User: What surface does this minibinder cover? Its target is the hypervirulence associated protein TUDOR domain-containing protein from Enterobacterales.

Target: MSQKEFAVGDEVTWTSQAQGYEREKTGTVVAVLKPHANFTNKHRESFPDLFKSAGVGYPRDEISYVVSVPQGKTGKAKPKHYWPRTSALKAAK

Starting binder: SAREEELMEILAEFSLTIKENARAAAQQPPSPEAEEQIRQGDEDFASYIRYLLRSYDSRLTARLLLQIAPQVAPRDARIIRRVVREEMQ

Computed backbone of the complex, before any changes:
Amino acid sequence: MSQKEFAVGDEVTWTSQAQGYEREKTGTVVAVLKPHANFTNKHRESFPDLFKSAGVGYPRDEISYVVSVPQGKTGKAKPKHYWPRTSALKAAK
Amino acid sequence: SAREEELMEILAEFSLTIKENARAAAQQPPSPEAEEQIRQGDEDFASYIRYLLRSYDSRLTARLLLQIAPQVAPRDARIIRRVVREEMQ
Repeated sequence: MSQKEFAVGDEVTWTSQAQGYEREKTGTVVAVLKPHANFTNKHRESFPDLFKSAGVGYPRDEISYVVSVPQGKTGKAKPKHYWPRTSALKAAK
Repeated sequence: SAREEELMEILAEFSLTIKENARAAAQQPPSPEAEEQIRQGDEDFASYIRYLLRSYDSRLTARLLLQIAPQVAPRDARIIRRVVREEMQ
């Protein structure tokens, strides 16, 4: 399978497990992490909610993406940020 | 050397990430999702330590990691020591 590459601004979708359900999430790429790159202070300032979860932040051995997902009925609530495994991401249609 | 300076900068950032992770773990309510995320984080943690040991001077990297170990949460320290032992035998 060809390696997936996305850019900031791309819309992506993936399935995640939540409370015993598989849920599809769709969002916009807001950061690209090169293999073995640490998150920067700017990343921590831009999406601090991501770093409230244990197990997040250790560099990965492949390119990866932070995804911003709109929240609330109108999408106007503060977005939530995720760092899904790159293999789970698909381009949104 | 330039490579040793690069390693020192990487380990400074790594130490910050370790501390942030320990804080998050202390504050996060338990759940199956949180436990899976922690497990995957531990795998990333161990894999990155192996990457550093294989990519930089392994003896220097091991020495610096073992200096970090007493400064982090016991759980994280155990992982550091285990991976260093495995890679350096």

Reply: Two binder helices cover the target loop from S53 to R60, meeting both its backbone and the Y58 ring. Around it they reach target H36, N38, R44 and R85. All structures here, and all verdicts on whether binding rises, falls or holds, come from computation rather than measurement. Each mutant is built on and compared with the best design so far, called the reference.

User: What do E13Y, F14M, N21L and Y51A do together?

Reply: Binder E13, F14 and Y51 rest against target N38, Y58 and H36 respectively, while N21 hydrogen-bonds to the backbone of target G55 and V56. This mutant is expected to be a much weaker binder. It has no reliable predicted placement. Leucine cannot make asparagine's side-chain hydrogen bonds, which may contribute.

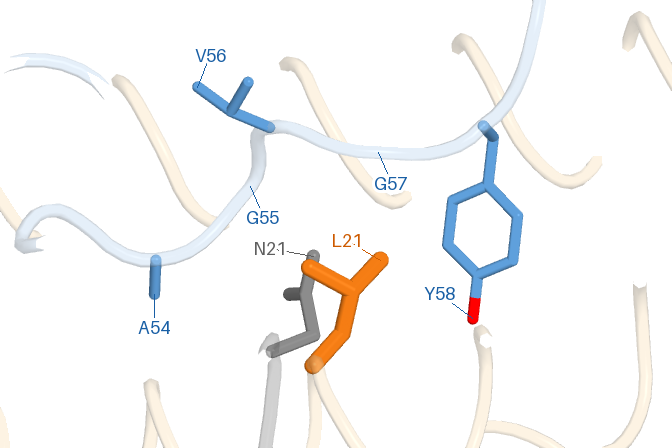
N21L beside target A54 through Y58, with the old side chain gray, the new one orange and target residues blue. Here and below, any dashes link polar atoms that lie close in one sampled model; a bond that most other predictions lack is treated as absent in the text.

User: How about F14W, T17W and Q28T?

Reply: On the first helix, F14 and T17 touch target Y58, and T17 hydrogen-bonds to target R44. In the binder's loop, Q28 bonds to the target's A54 backbone. A weaker binder is expected. W14 meets target P59, W17 meets target F39, R44 and F51, and T28 only grazes A54. The new contacts apparently fail to repay those lost.

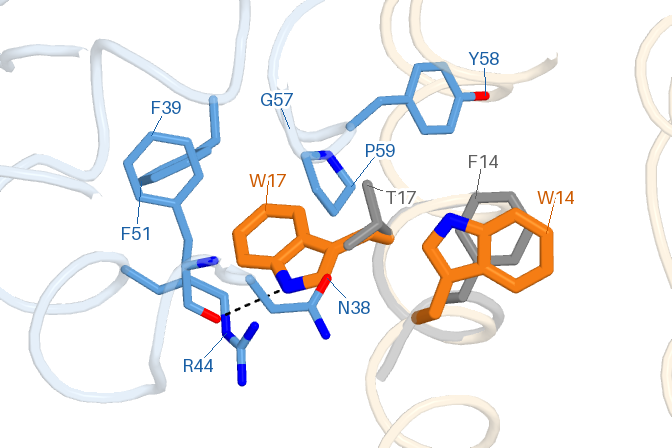
T17W and F14W among target F39, R44, F51, Y58 and P59.

User: And F14D, N21H and D44I?

Reply: Binder F14 and N21 lie against target Y58, and D44 forms salt bridges with target R60 and R85. The expectation is a far weaker binder, with no dependable pose. Placing a charge by the ring while removing one from between the arginines could both be costly.

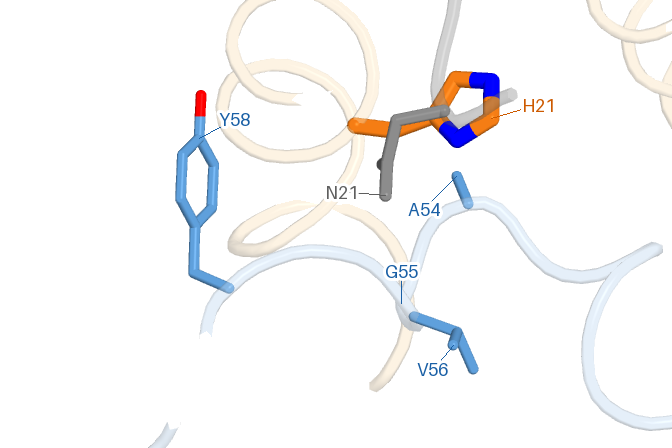
N21H near target A54, G55, V56 and Y58.

User: What about F45V alone?

Reply: F45, on the second helix, leans on target Y58. With valine, the design is expected to be a much weaker binder. V45 still touches Y58, so the contacts do not explain this. Its short, branched side chain may suit the helix poorly.

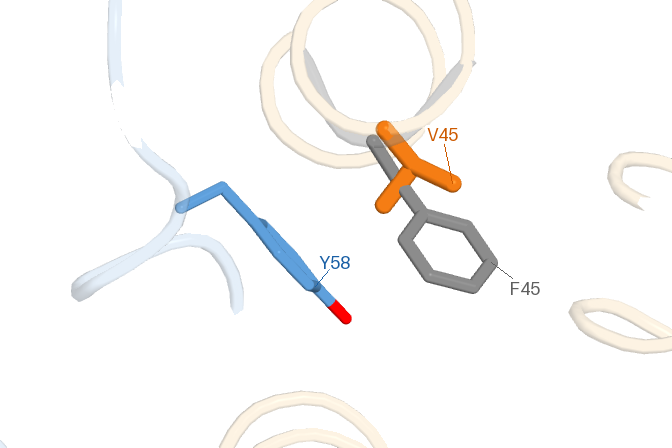
F45V beside target Y58.

User: What happens with Y51N?

Reply: Y51, further along that helix, sits against target H36. The mutant is expected to be a stronger binder and becomes the reference. N51 only brushes target H36 and D61, but binder E33 gains a salt bridge to target K80, and Q40 gains hydrogen bonds to target W83 and R85. These distant gains may outweigh losses such as the bond from binder T17 to target R44.

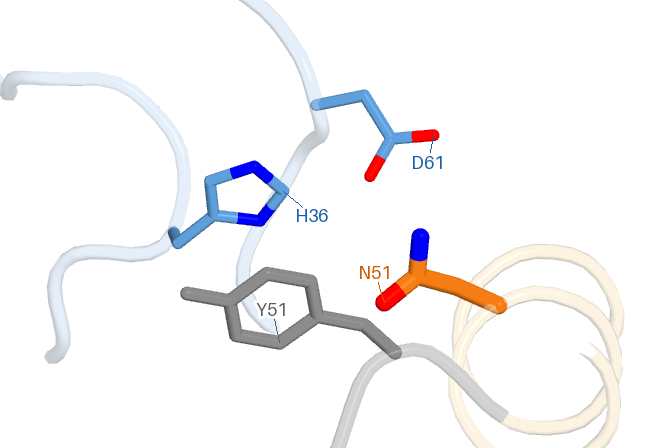
Y51N near target H36 and D61.

User: And E43R?

Reply: Binder E43 forms a salt bridge with target R85. Reversing its charge is expected to give a much weaker binder. R43 finds no lasting partner, and binder Q40 loses its bond to target W83. This arginine-bearing patch probably disfavors another positive charge.

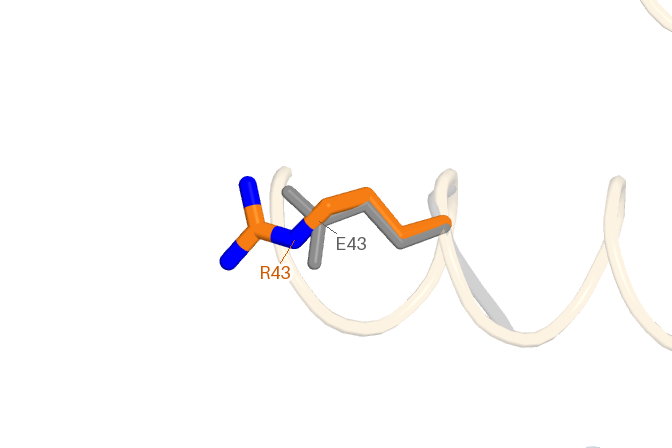
E43R, with the old binder laid onto the new pose.

User: What do E13N, I18L and Q28E give?

Reply: Binder E13 touches target N38, I18 touches Y58, and Q28 meets S53 and bonds to the A54 backbone. A far weaker binder is expected. N13 and L18 keep their partners, whereas E28 merely skims target K52. The lost backbone bond is a plausible cause, though it is not tested separately.

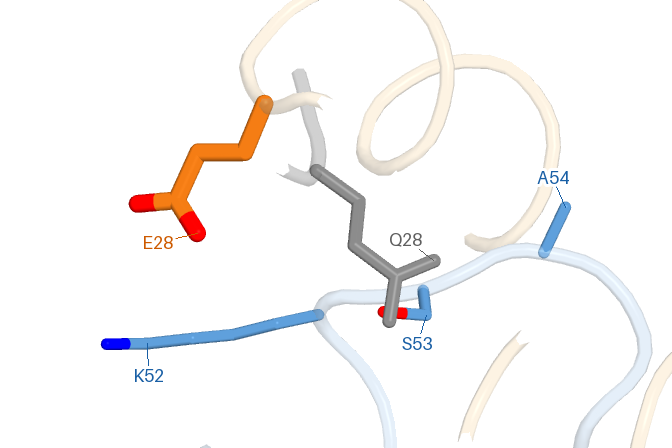
Q28E by target K52, S53 and A54.

User: How do E36Y, Q40D and E43Y fare?

Reply: Along the second helix, E36 touches target Q17, Q40 bonds to W83 and R85, and E43 pairs with R85. This combination is expected to be a much weaker binder. The pose shifts, neither tyrosine holds a contact, and D40 hardly reaches R85. Loosening this helix's polar attachments may be responsible.

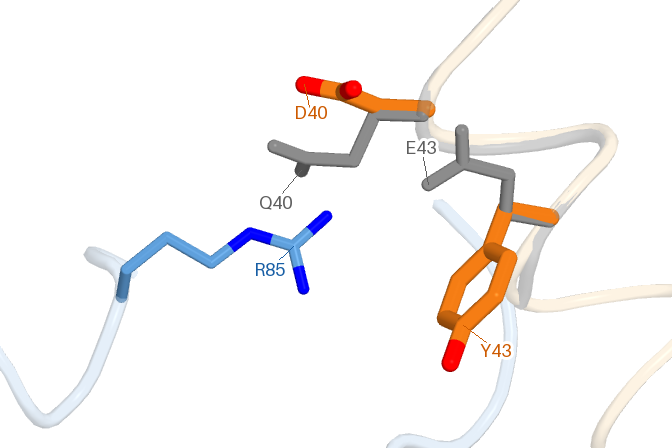
Q40D and E43Y near target R85, with the old binder laid onto the new pose.

User: And N21R, A24Q, D44M and F45M?

Reply: Binder N21 bonds to the target loop's backbone, A24 nestles against K52 and A54, D44 pairs with R60 and R85, and F45 meets Y58. The mutant is expected to be a far weaker binder and cannot be placed reliably. Crowding at the loop and lost salt bridges are both possible reasons.

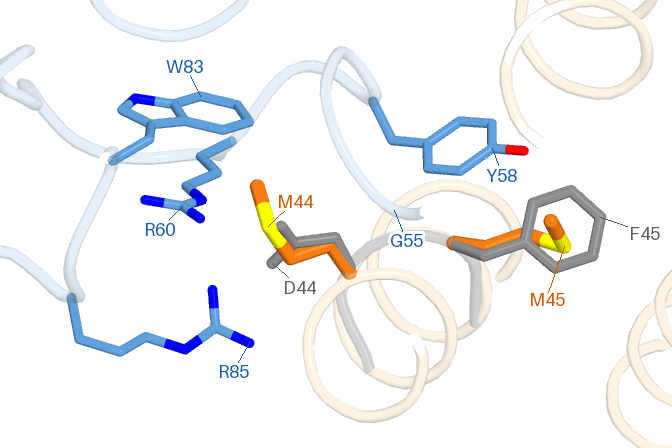
D44M and F45M laid onto the earlier pose, near target Y58, R60 and R85.

User: What does Q40K do?

Reply: Binder Q40 bonds to the target's W83 backbone and, through its own backbone, to R85. Lysine is expected to make a much weaker binder. K40 scarcely meets R85, and binder E43 loses its salt bridge there, which suggests charge repulsion.

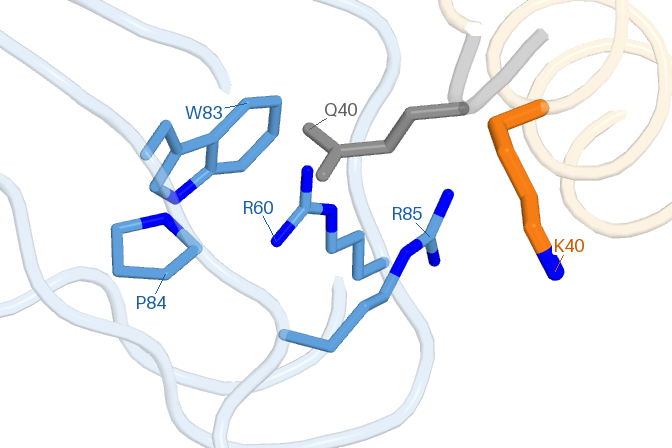
Q40K near target R60, W83, P84 and R85.

User: What about Q28R, E33H and E43L?

Reply: Binder Q28 bonds to target A54, E33 pairs with K25 and K80, and E43 pairs with R85. The expected result is a far weaker binder, without a trustworthy pose. Removing acids that face basic target residues probably contributes.

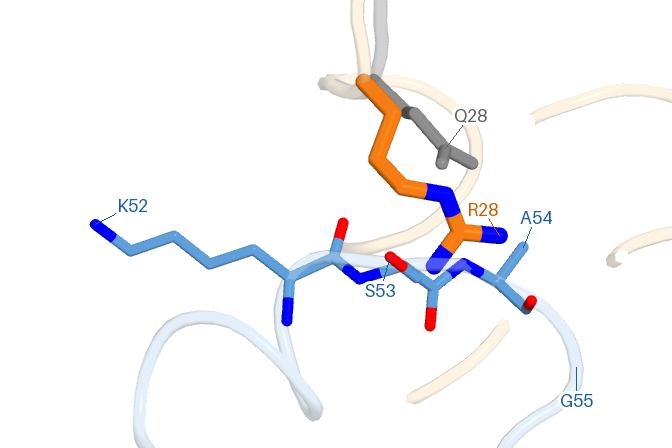
Q28R laid onto the earlier pose, beside target K52 through G55.

User: And A24T, E33D and F45E?

Reply: Binder A24 touches target K52 and A54, E33 pairs with K25 and K80, and F45 meets Y58. Together the mutations are expected to yield a much weaker binder. T24 touches K52 and S53, D33 keeps its salt bridges and adds target Y82, and E45 still meets Y58, though binder N21 no longer does. The contacts give no clear explanation, but a charge against the ring may be unfavorable.

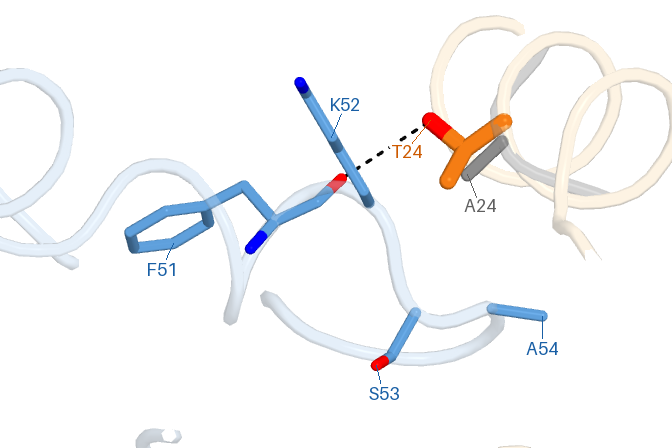
A24T beside target F51 through A54.

User: What comes of R23E, Q40E and F45Q?

Reply: Binder R23 has no stable target partner, Q40 bonds to target W83 and R85, and F45 touches Y58. This mutant is expected to be a stronger binder, so all three mutations enter the reference. E23 remains without a partner, E40 keeps its backbone bond to R85, and Q45 lies against Y58. Added negative charge may suit this basic surface, but no single mutation can take the credit.

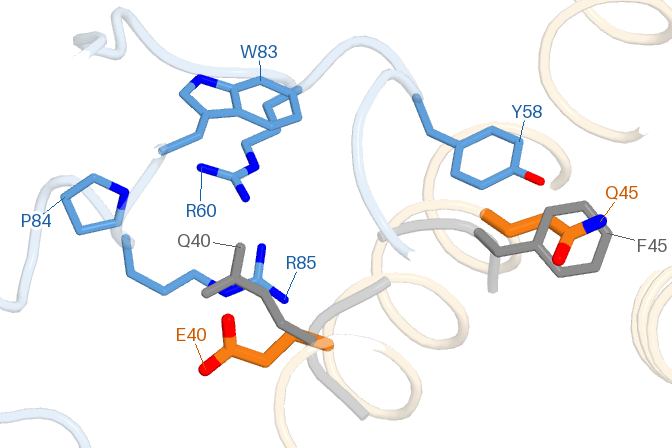
Q40E and F45Q near target Y58, R60, W83 and R85.

User: What if N51Y restores the tyrosine?

Reply: Binder N51 lightly touches target H36 and D61. An about equally strong binder is expected, and the reference stays. Y51 settles against H36, while binder Q37 loses a bond to the target's G55 backbone. Asparagine's earlier advantage seems to depend on the surrounding sequence.

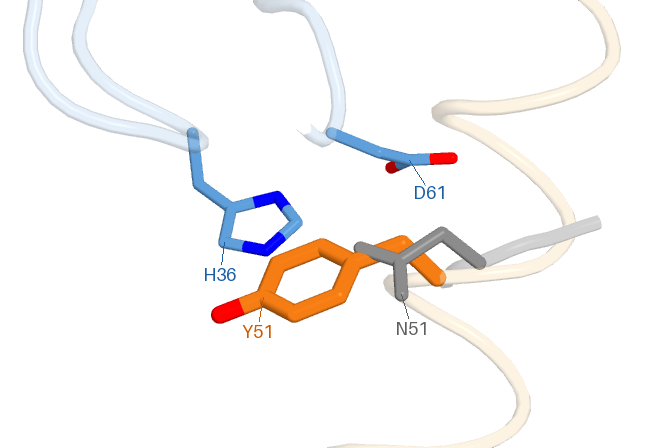
N51Y near target H36 and D61.

User: How about E20Q, Q28K, E36L and Y48E?

Reply: Binder E20 pairs with target R44, Q28 bonds to A54, E36 bonds to the Q17 and A18 backbone, and Y48 rests on P59. The design is expected to be a much weaker binder, with no convincing placement. Several attachments change at once, so the cause is unresolved.

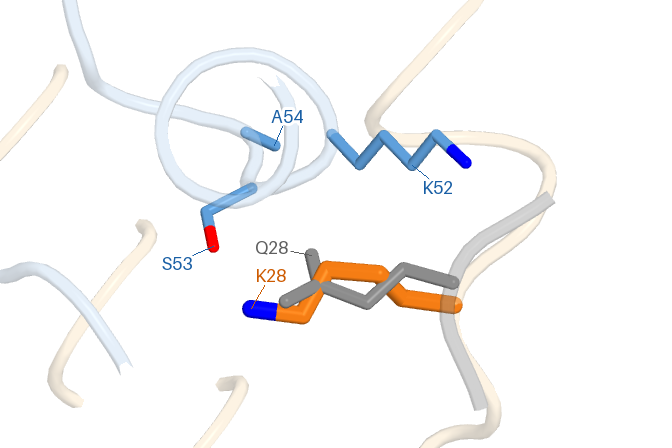
Q28K laid onto the earlier pose, by target K52, S53 and A54.

User: And E13N alone?

Reply: Binder E13 lies against target N38. Predicted binding is essentially unchanged, and the reference is kept. N13 only grazes N38, suggesting that this contact matters little.

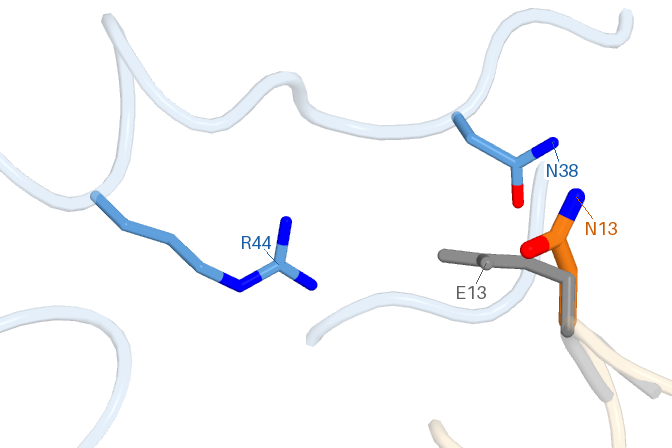
E13N near target N38 and R44.

User: What do I10R, E13N, I18L and N51Y do?

Reply: Binder I10 has no persistent contact, E13 touches target N38, I18 touches Y58, and N51 brushes H36 and D61. A stronger binder is expected, and this becomes the reference. R10 hydrogen-bonds to the H36 backbone, while N13, L18 and Y51 meet N38, Y58 and H36. Since E13N and N51Y each change little alone, the new bond is a plausible contributor, although I18L or a combined effect could also matter.

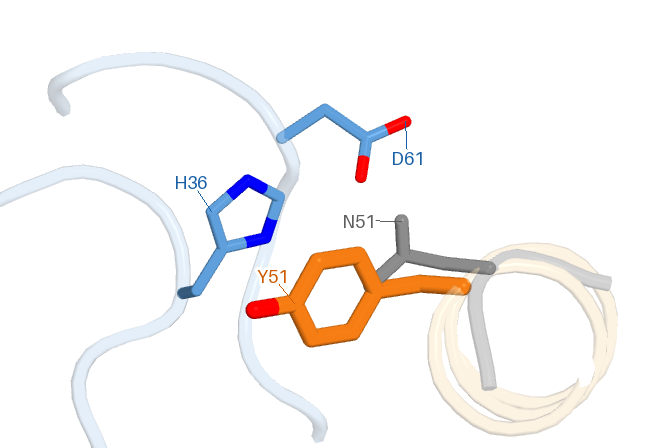
N51Y beside target H36 and D61.

User: Which design is best overall?

Reply: That latest reference: SAREEELMERLANFSLTLKENAEAAAQQPPSPEAEEQIREGDEDQASYIRYLLRSYDSRLTARLLLQIAPQVAPRDARIIRRVVREEMQ

It carries I10R, E13N, I18L, R23E, Q40E and F45Q, with position 51 back to tyrosine, and is expected to be a much stronger binder than the start.

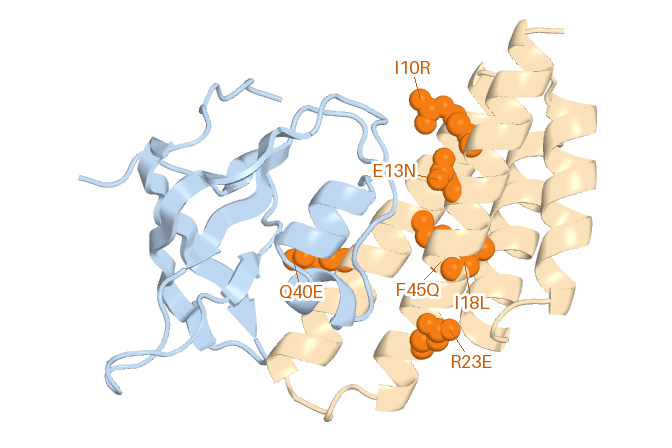
The final complex, with the target pale blue, the binder pale orange and side chains that differ from the start as orange spheres.

User: What does this target want from a binder?

Reply: The predictions favor neutral amides at binder N21, Q28 and Q37, bonding to the target backbone from A54 to V56, with a small A24 alongside. Around target Y58 they favor uncharged F14, T17, leucine or isoleucine at 18, and glutamine or phenylalanine at 45. Acids at binder 20, 33, 43 and 44 complement target R44, K25, R60 and R85, and glutamate also fits at 40. At the edge, binder R10 can reach the target's H36 backbone, while positions 13 and 51 allow some variation.

The clearest things to avoid are valine at 45 and positive charge at 40 or 43, each predicted to be very costly alone. Replacing N21, Q28 or D44 also looks unfavorable, though that evidence comes only from combined mutations.